# Mutations in a minibinder against a DUF2007 domain-containing protein

The starting design was an 87-residue minibinder that laid its β-sheet against a largely nonpolar, helical surface of the target, a DUF2007 domain-containing protein.

Target sequence (possibly one domain of the protein): MREILRTNDMVLVSAVGALLDGANIKHVLLDGNMSVLEGSAGAIPRRMLVSDDDDAAARQLLTEAGLGHELRDAR

Starting design: MKLVRYETFVRRKGDKIYRGSLMIFRNEKKIVAFLYVEREGSEEYADYEVTIERGEVTVRAEGNIPPELIRPILEEALEVIEEVAAQ

A model of the two together, with the target as the first chain:
Amino acid sequence: MREILRTNDMVLVSAVGALLDGANIKHVLLDGNMSVLEGSAGAIPRRMLVSDDDDAAARQLLTEAGLGHELRDAR
Amino acid sequence: MKLVRYETFVRRKGDKIYRGSLMIFRNEKKIVAFLYVEREGSEEYADYEVTIERGEVTVRAEGNIPPELIRPILEEALEVIEEVAAQ
Repeated sequence: MREILRTNDMVLVSAVGALLDGANIKHVLLDGNMSVLEGSAGAIPRRMLVSDDDDAAARQLLTEAGLGHELRDAR
Repeated sequence: MKLVRYETFVRRKGDKIYRGSLMIFRNEKKIVAFLYVEREGSEEYADYEVTIERGEVTVRAEGNIPPELIRPILEEALEVIEEVAAQ
């Protein structure tokens, strides 16, 4: 599994999830709720992962959508 | 699909603060808009997905904020979606 996105922006999570679904790219969203307080869920961001085999396709899809600056880059 | 609009809205209702984020994507066939509204300091949220394709509008909604509490945000988001659809 490769991490393609790490964010606290929930509209971005919803959008990326829907884009990946439309391309039939399976993905996993890991909840980042490690906070001491219930209301501080944004302290550890959510992580979106895809398979190693889908990593390049997912990154290309999101870059073409104008979201390339949001990707977790391992350049 | 390509991101063509990204906007945020903040509205106060009494001592409650609601924050909405809107992303709109389009291609030659359809428009898809994502609106996420949350109440600051709370787990309350509303998550909308609006698709416009071939003149048909579909809406998917999830969350626990009644639409009546965030009507100004919903109305602003709809205005932006309509502006994009007119282009």

Binder F25, on strand 2, sat among target A15, L19, A65 and L67. On the same strand, S21 met target V11, and M23 met target V11 and L12. From strand 3, F34 covered target S14, A15 and A18, while Y36 lay against target M10 and V11. Binder M1 rested on target L19. Hydrogen bonds joined binder Y6 to target D9, binder D47 to target S14, and the backbones of binder L3 and target A65.

All structures and binding outcomes here came from computational prediction rather than measurement. Every mutation was in the binder, and each variant was built from and compared with the running best.

## 1. K2R, D15N, F34V, E79R

Of the residues replaced, F34 covered target S14, A15 and A18, K2 grazed target E64 and A65, and D15 and E79 had no lasting contact. Predicted binding was essentially unchanged, and the starting design was kept. V34 still met target S14 and A15 but not A18, while binder M1 gained a backbone hydrogen bond to target A65. The ring at position 34 thus appeared dispensable.

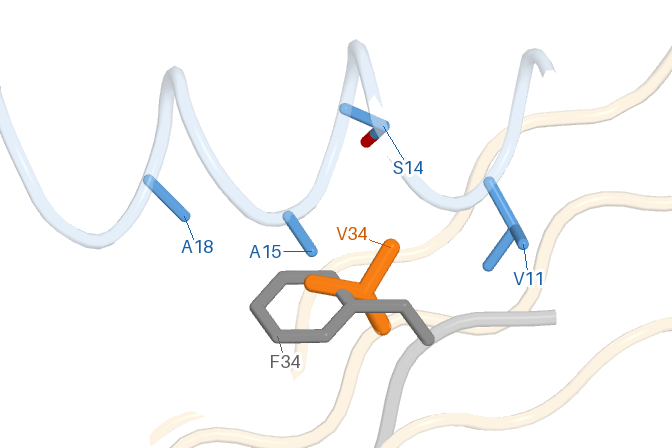
F34V with target V11, S14, A15 and A18, showing the old side chain in gray, the new one in orange and target residues in blue. Throughout, dashed lines are the polar contacts of just the one model drawn; the text counts only contacts that most of the models share.

## 2. F25W

This mutation enlarged the aromatic ring that sat among target A15, L19, A65 and L67. It was predicted to weaken binding greatly and was dropped. The variant could not be placed reliably on the target, which suggested that the indole was too large for this nonpolar site.

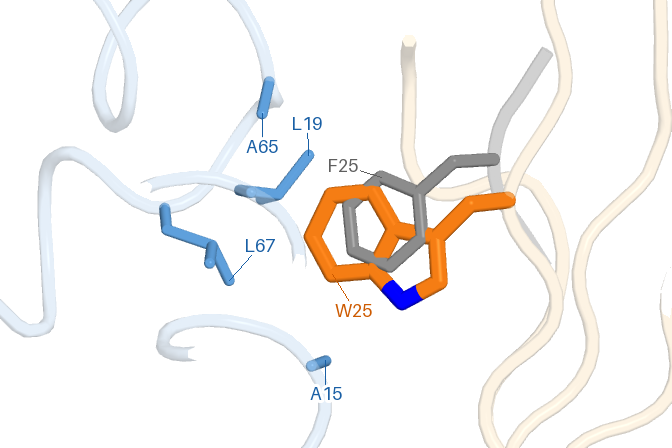
F25W with target A15, L19, A65 and L67.

## 3. L3K

Lysine replaced the strand 1 leucine whose backbone bonded to that of target A65. Predicted binding improved, and this variant became the running best. K3 preserved the hydrogen bond and also leaned against target L67. The long aliphatic part of lysine may have supplied this contact while leaving the charged tip in water.

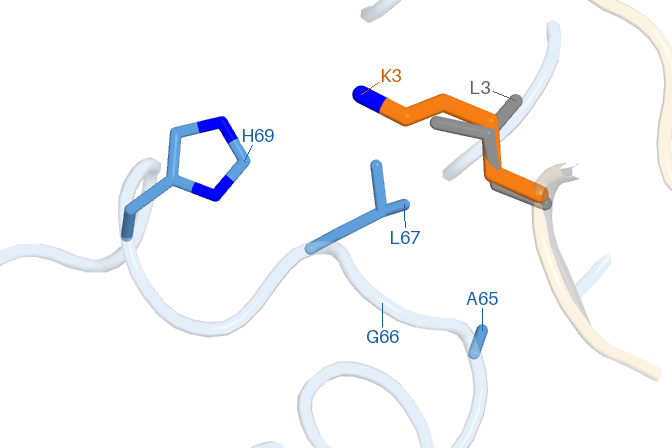
L3K beside target A65, G66, L67 and H69.

## 4. F34V, Y36W, D47N, E82M

Before mutation, F34 lay over target S14, A15 and A18, Y36 met target M10 and V11, and D47 bonded to target S14; E82 made no persistent contact. The set left predicted binding about the same and was not retained.

W36 and N47 kept their predecessors' partners, so the bond to target S14 apparently needed no charge. Target A18 was now met by binder E49 instead of position 34. Binder M1 gained the backbone bond to target A65, but K3 lost target L67 and Y6 lost target D9. Gains and losses may have cancelled.

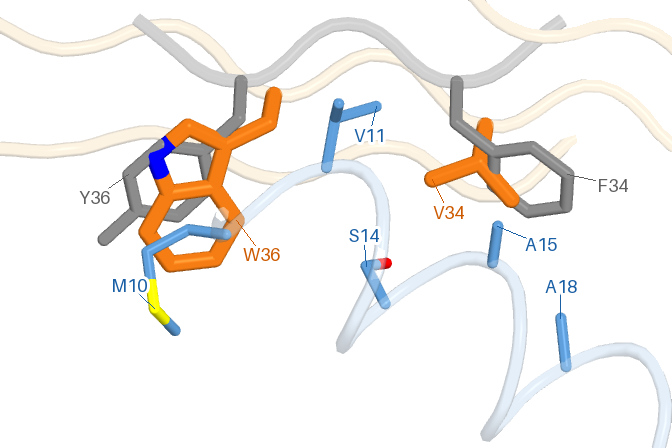
F34V and Y36W with target M10, V11, S14, A15 and A18.

## 5. F25Y

A hydroxyl was added to the ring that contacted target A15, L19, A65 and L67. Predicted binding was sharply reduced, so variant 3 remained the running best. No dependable bound arrangement emerged. Together with F25W, this pointed to a snug site with little tolerance for extra bulk or a buried polar group.

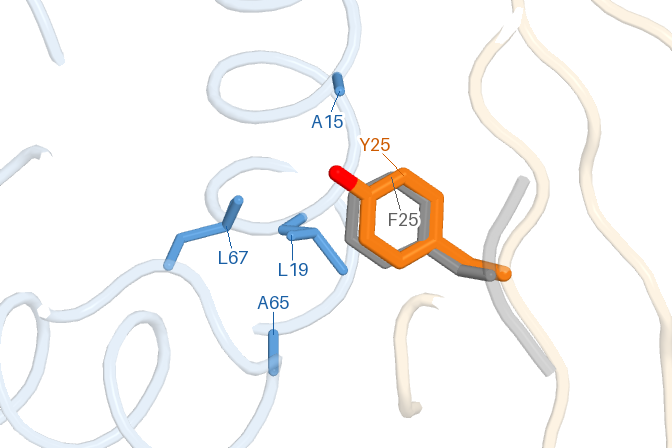
F25Y with target A15, L19, A65 and L67.

## 6. R11Q, R26K, F34V, Y36W

Two arginines without stable target contacts were replaced along with F34, which covered target S14, A15 and A18, and Y36, which met target M10 and V11. Predicted binding hardly moved, and the mutations were set aside.

Contacts shifted as in variant 4, plausibly through the shared F34V and Y36W. Binder R60 also formed a salt bridge with target D21, without an evident net benefit.

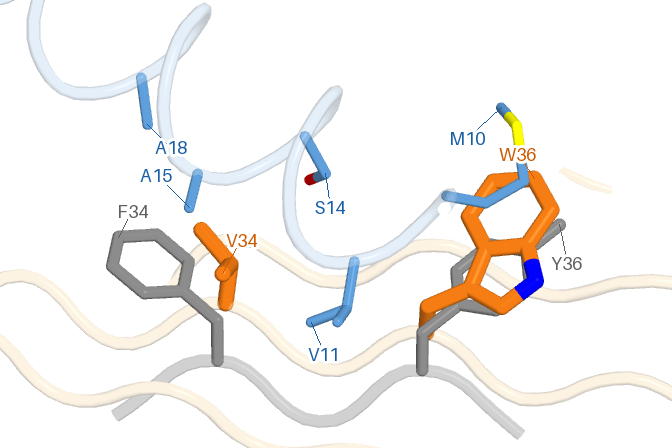
F34V and Y36W beside target M10, V11, S14, A15 and A18.

## 7. A33G, S42T

Neither A33, on strand 3, nor S42, in a loop, touched the target consistently. The pair of mutations was predicted to strengthen binding and joined L3K in the running best. G33 and T42 made no lasting contact either, so the contacts did not explain the gain, and neither mutation could be credited alone.

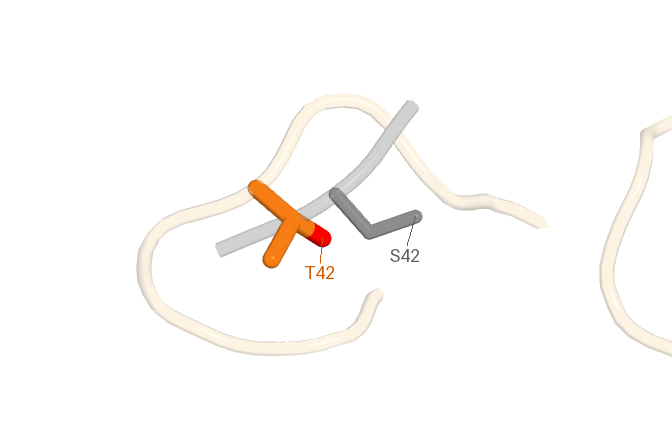
S42T, with no target residue near enough to be drawn.

## 8. V32L, F34V, Y36W, E49I

On strand 3, V32 had no regular target partner, F34 covered target S14, A15 and A18, and Y36 met target M10 and V11. On strand 4, E49 only brushed target A18. Predicted binding improved, and all four mutations were carried forward.

L32 now reached target A18 and L19, and I49 settled against target A18. V34 held target S14 and A15, and W36 held target M10 and V11. Again binder M1 gained its bond to target A65, while K3 lost target L67 and Y6 lost target D9. Because variants 4 and 6 had included F34V and Y36W without benefit, the new nonpolar cover from L32 and I49 was the likeliest cause, although it may have depended on the smaller V34.

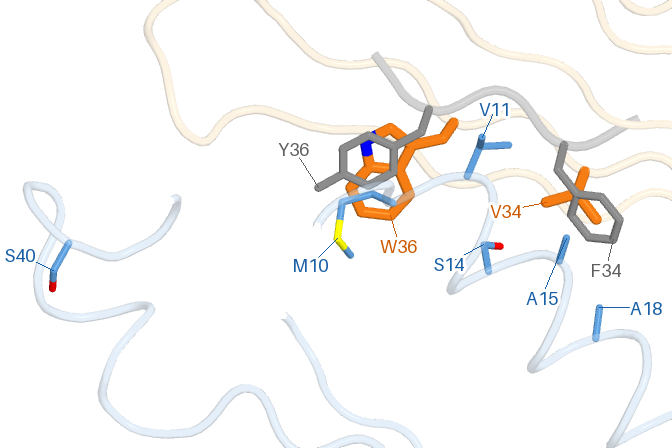
F34V and Y36W with target M10, V11, S14, A15, A18 and S40.

## 9. S21F, V34W, E43K, I49Y

Aromatic residues replaced S21, which touched target V11; V34, which touched target S14 and A15; and I49, which touched target A18. Loop residue E43, lacking a steady partner, had its charge reversed. Predicted binding fell steeply, and variant 8 stayed the running best. The binder's placement became uncertain, perhaps because the added rings held the sheet away from the target helix.

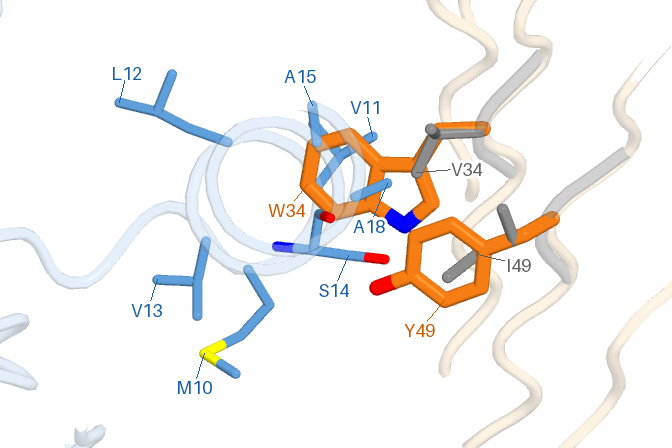
V34W and I49Y, overlaid on the earlier design's pose, with target M10, V11, L12, V13, S14, A15 and A18.

## 10. K2L, S21V, F25K, V34S

This variant altered K2, which grazed target E64 and A65; S21, beside target V11; F25, among target A15, L19, A65 and L67; and V34, against target S14 and A15. Binding was predicted to be much weaker, and the set was discarded. No reliable complex was obtained. Putting a charge in the nonpolar site of F25 was a plausible cause, though the other mutations may have contributed.

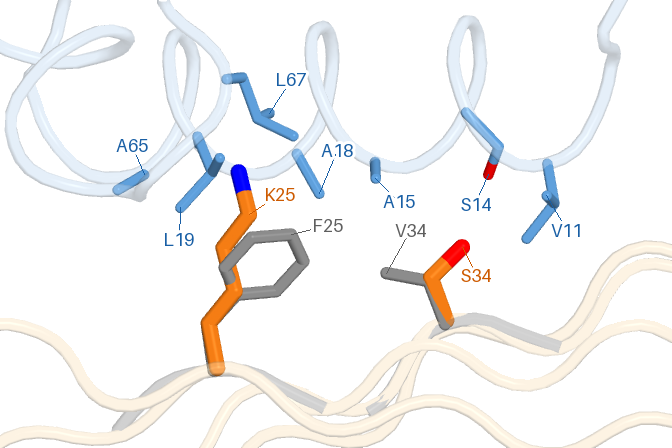
F25K and V34S, overlaid on the earlier design's pose, with target V11, S14, A15, A18, L19, A65 and L67.

## 11. L32K, I49T

Polar side chains replaced L32, which lay against target A18 and L19, and I49, which also met target A18. The result was a large reduction in predicted binding, and neither mutation was kept. K32 retained target A18 but lost L19, and T49 only skimmed A18. This supported the value of nonpolar cover on that patch, without separating the two positions.

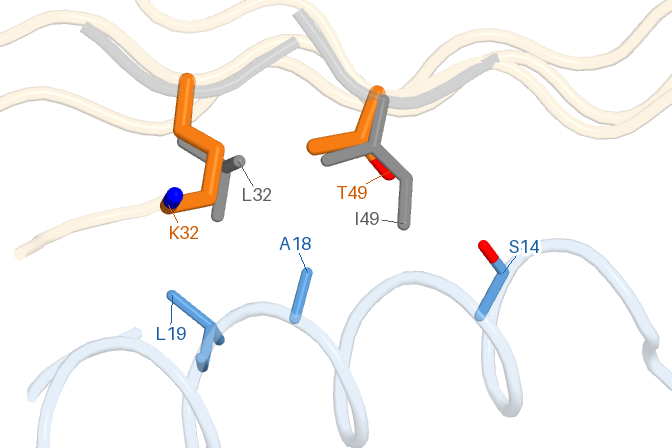
L32K and I49T with target S14, A18 and L19.

## 12. K2R

Arginine replaced the strand 1 lysine that lightly touched target E64 and A65. Predicted binding was effectively unchanged, as was the running best. R2 made the same glancing contacts, as might be expected of a charge-preserving exchange at the edge of an interface.

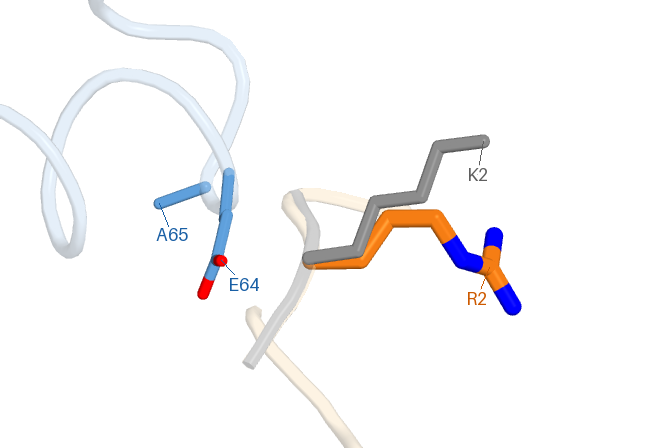
K2R beside target E64 and A65.

## 13. V34M

A longer, flexible side chain replaced the valine facing target S14 and A15. This mutation alone greatly reduced predicted binding and was not adopted. M34 touched the same residues, so the contacts offered no explanation. Size alone was also insufficient, since phenylalanine had been tolerated earlier. Possibly L32, W36 and I49 now left less room, or β-branched valine supported the strand better than methionine.

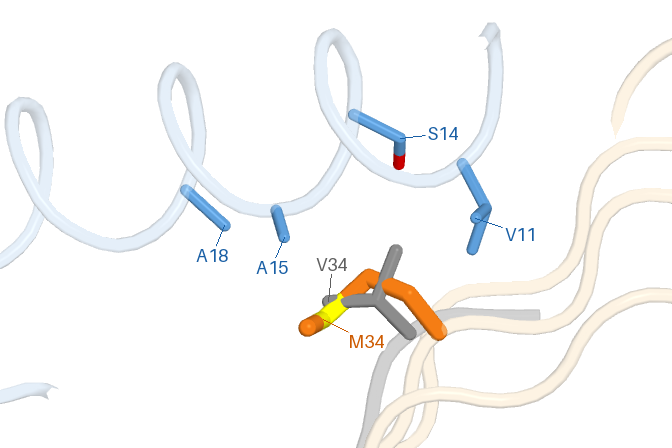
V34M with target V11, S14, A15 and A18.

## 14. K3G, M23E, F25W, D47G

Glycines replaced K3 and D47, which hydrogen-bonded to target A65 and S14, respectively. Also mutated were M23, against target V11 and L12, and F25, among target A15, L19, A65 and L67. Predicted binding was severely reduced, and the variant was dropped. It had no well-defined position on the target. F25W had been damaging alone and may have sufficed, though a carboxylate facing nonpolar residues and glycines within strands could have added to the loss.

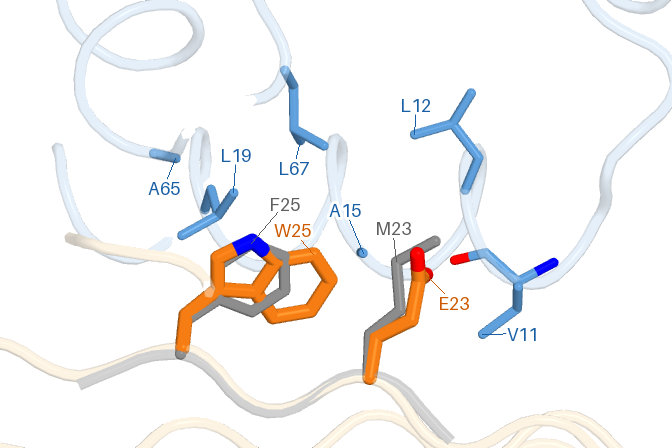
F25W and M23E, overlaid on the earlier design's pose, with target V11, L12, A15, L19, A65 and L67.

## 15. K30M, L32V, W36Y, T42S

Three returns to starting residues accompanied K30M. L32 had met target A18 and L19, and W36 target M10 and V11, whereas K30 and T42 had no consistent partners. The combination was predicted to weaken binding markedly, leaving variant 8 in place. V32 lost target L19 and scarcely reached A18, while Y36 kept the partners of W36. Shortening residue 32 was therefore the most visible candidate, but it was not isolated.

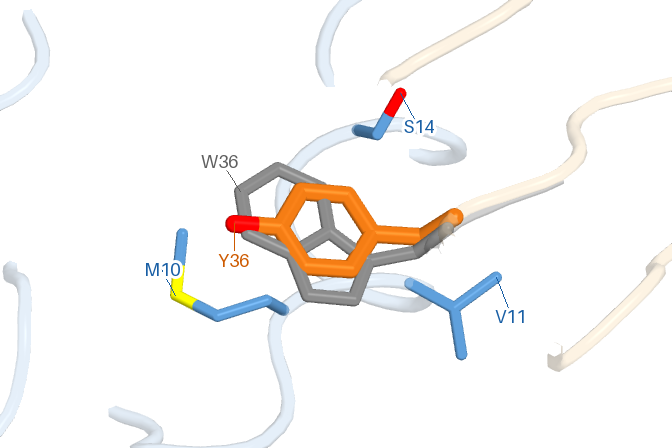
W36Y with target M10, V11 and S14.

## 16. M1Y, K3L, W36I, I49V

M1 had rested on target L19 and, like K3, bonded to the backbone of target A65. W36 had covered target M10 and V11, and I49 target A18. Predicted binding dropped substantially, and none of the mutations was retained.

Y1 kept target L19 but lost the backbone bond, whereas L3 preserved its own. V49 only brushed target S14 and A18. I36 touched target M10, V11 and S14, and binder E38 and Y45 also reached M10. These added contacts apparently could not offset the losses or the reversal of L3K.

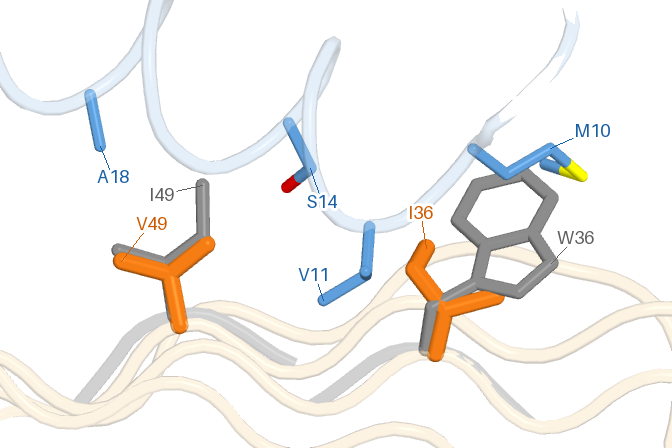
W36I and I49V with target M10, V11, S14 and A18.

## 17. S21F, V34W

Aromatic rings replaced S21, next to target V11, and V34, next to target S14 and A15. Predicted binding was far weaker, and the pair was rejected. As in variant 9, the complex could not be modelled with confidence, so these two mutations sufficed without E43K and I49Y. Crowding against the target helix was a likely reason.

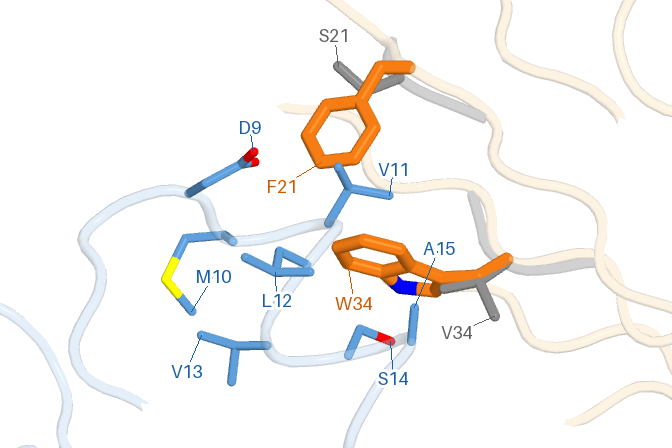
V34W and S21F, overlaid on the earlier design's pose, with target D9, M10, V11, L12, V13, S14 and A15.

## The final design and the target's preferences

Variant 8 was the overall best, carrying L3K, V32L, A33G, F34V, Y36W, S42T and E49I. Its interface was modelled confidently, and its predicted binding was greatly improved over the start.

Final design: MKKVRYETFVRRKGDKIYRGSLMIFRNEKKILGVLWVEREGTEEYADYIVTIERGEVTVRAEGNIPPELIRPILEEALEVIEEVAAQ

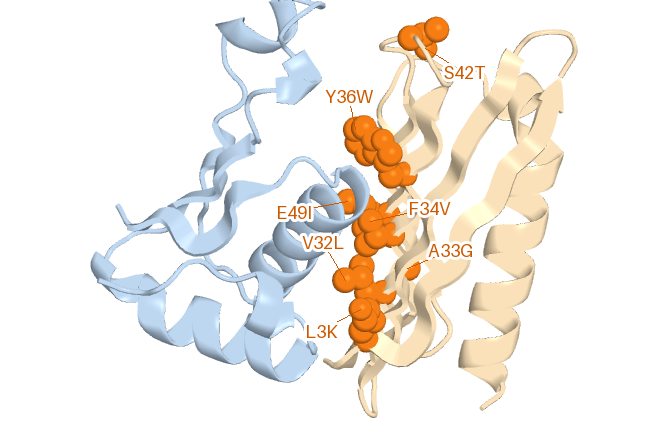
The whole final complex, with the target in pale blue, the binder in pale orange and side chains that differ from the start as orange spheres.

The predictions favored a closely fitted, nonpolar sheet face. Binder position 25 called for phenylalanine among target A15, L19, A65 and L67. Leucine at 32 and isoleucine at 49 together covered the patch at target A18 and L19, and in their company compact valine suited position 34, over target S14 and A15. Binder S21, M23 and an aromatic residue at 36 covered target M10, V11 and L12.

Hydrogen bonds ran from the backbones of binder M1 and K3 to target A65, and from binder D47 to target S14. Lysine was preferred to leucine at position 3, and A33G with S42T helped for reasons the contacts did not reveal.

The predictions argued against tyrosine or tryptophan at 25, methionine at 34, large rings at 21 and 34 together, and combinations that made 32 and 49 shorter or more polar.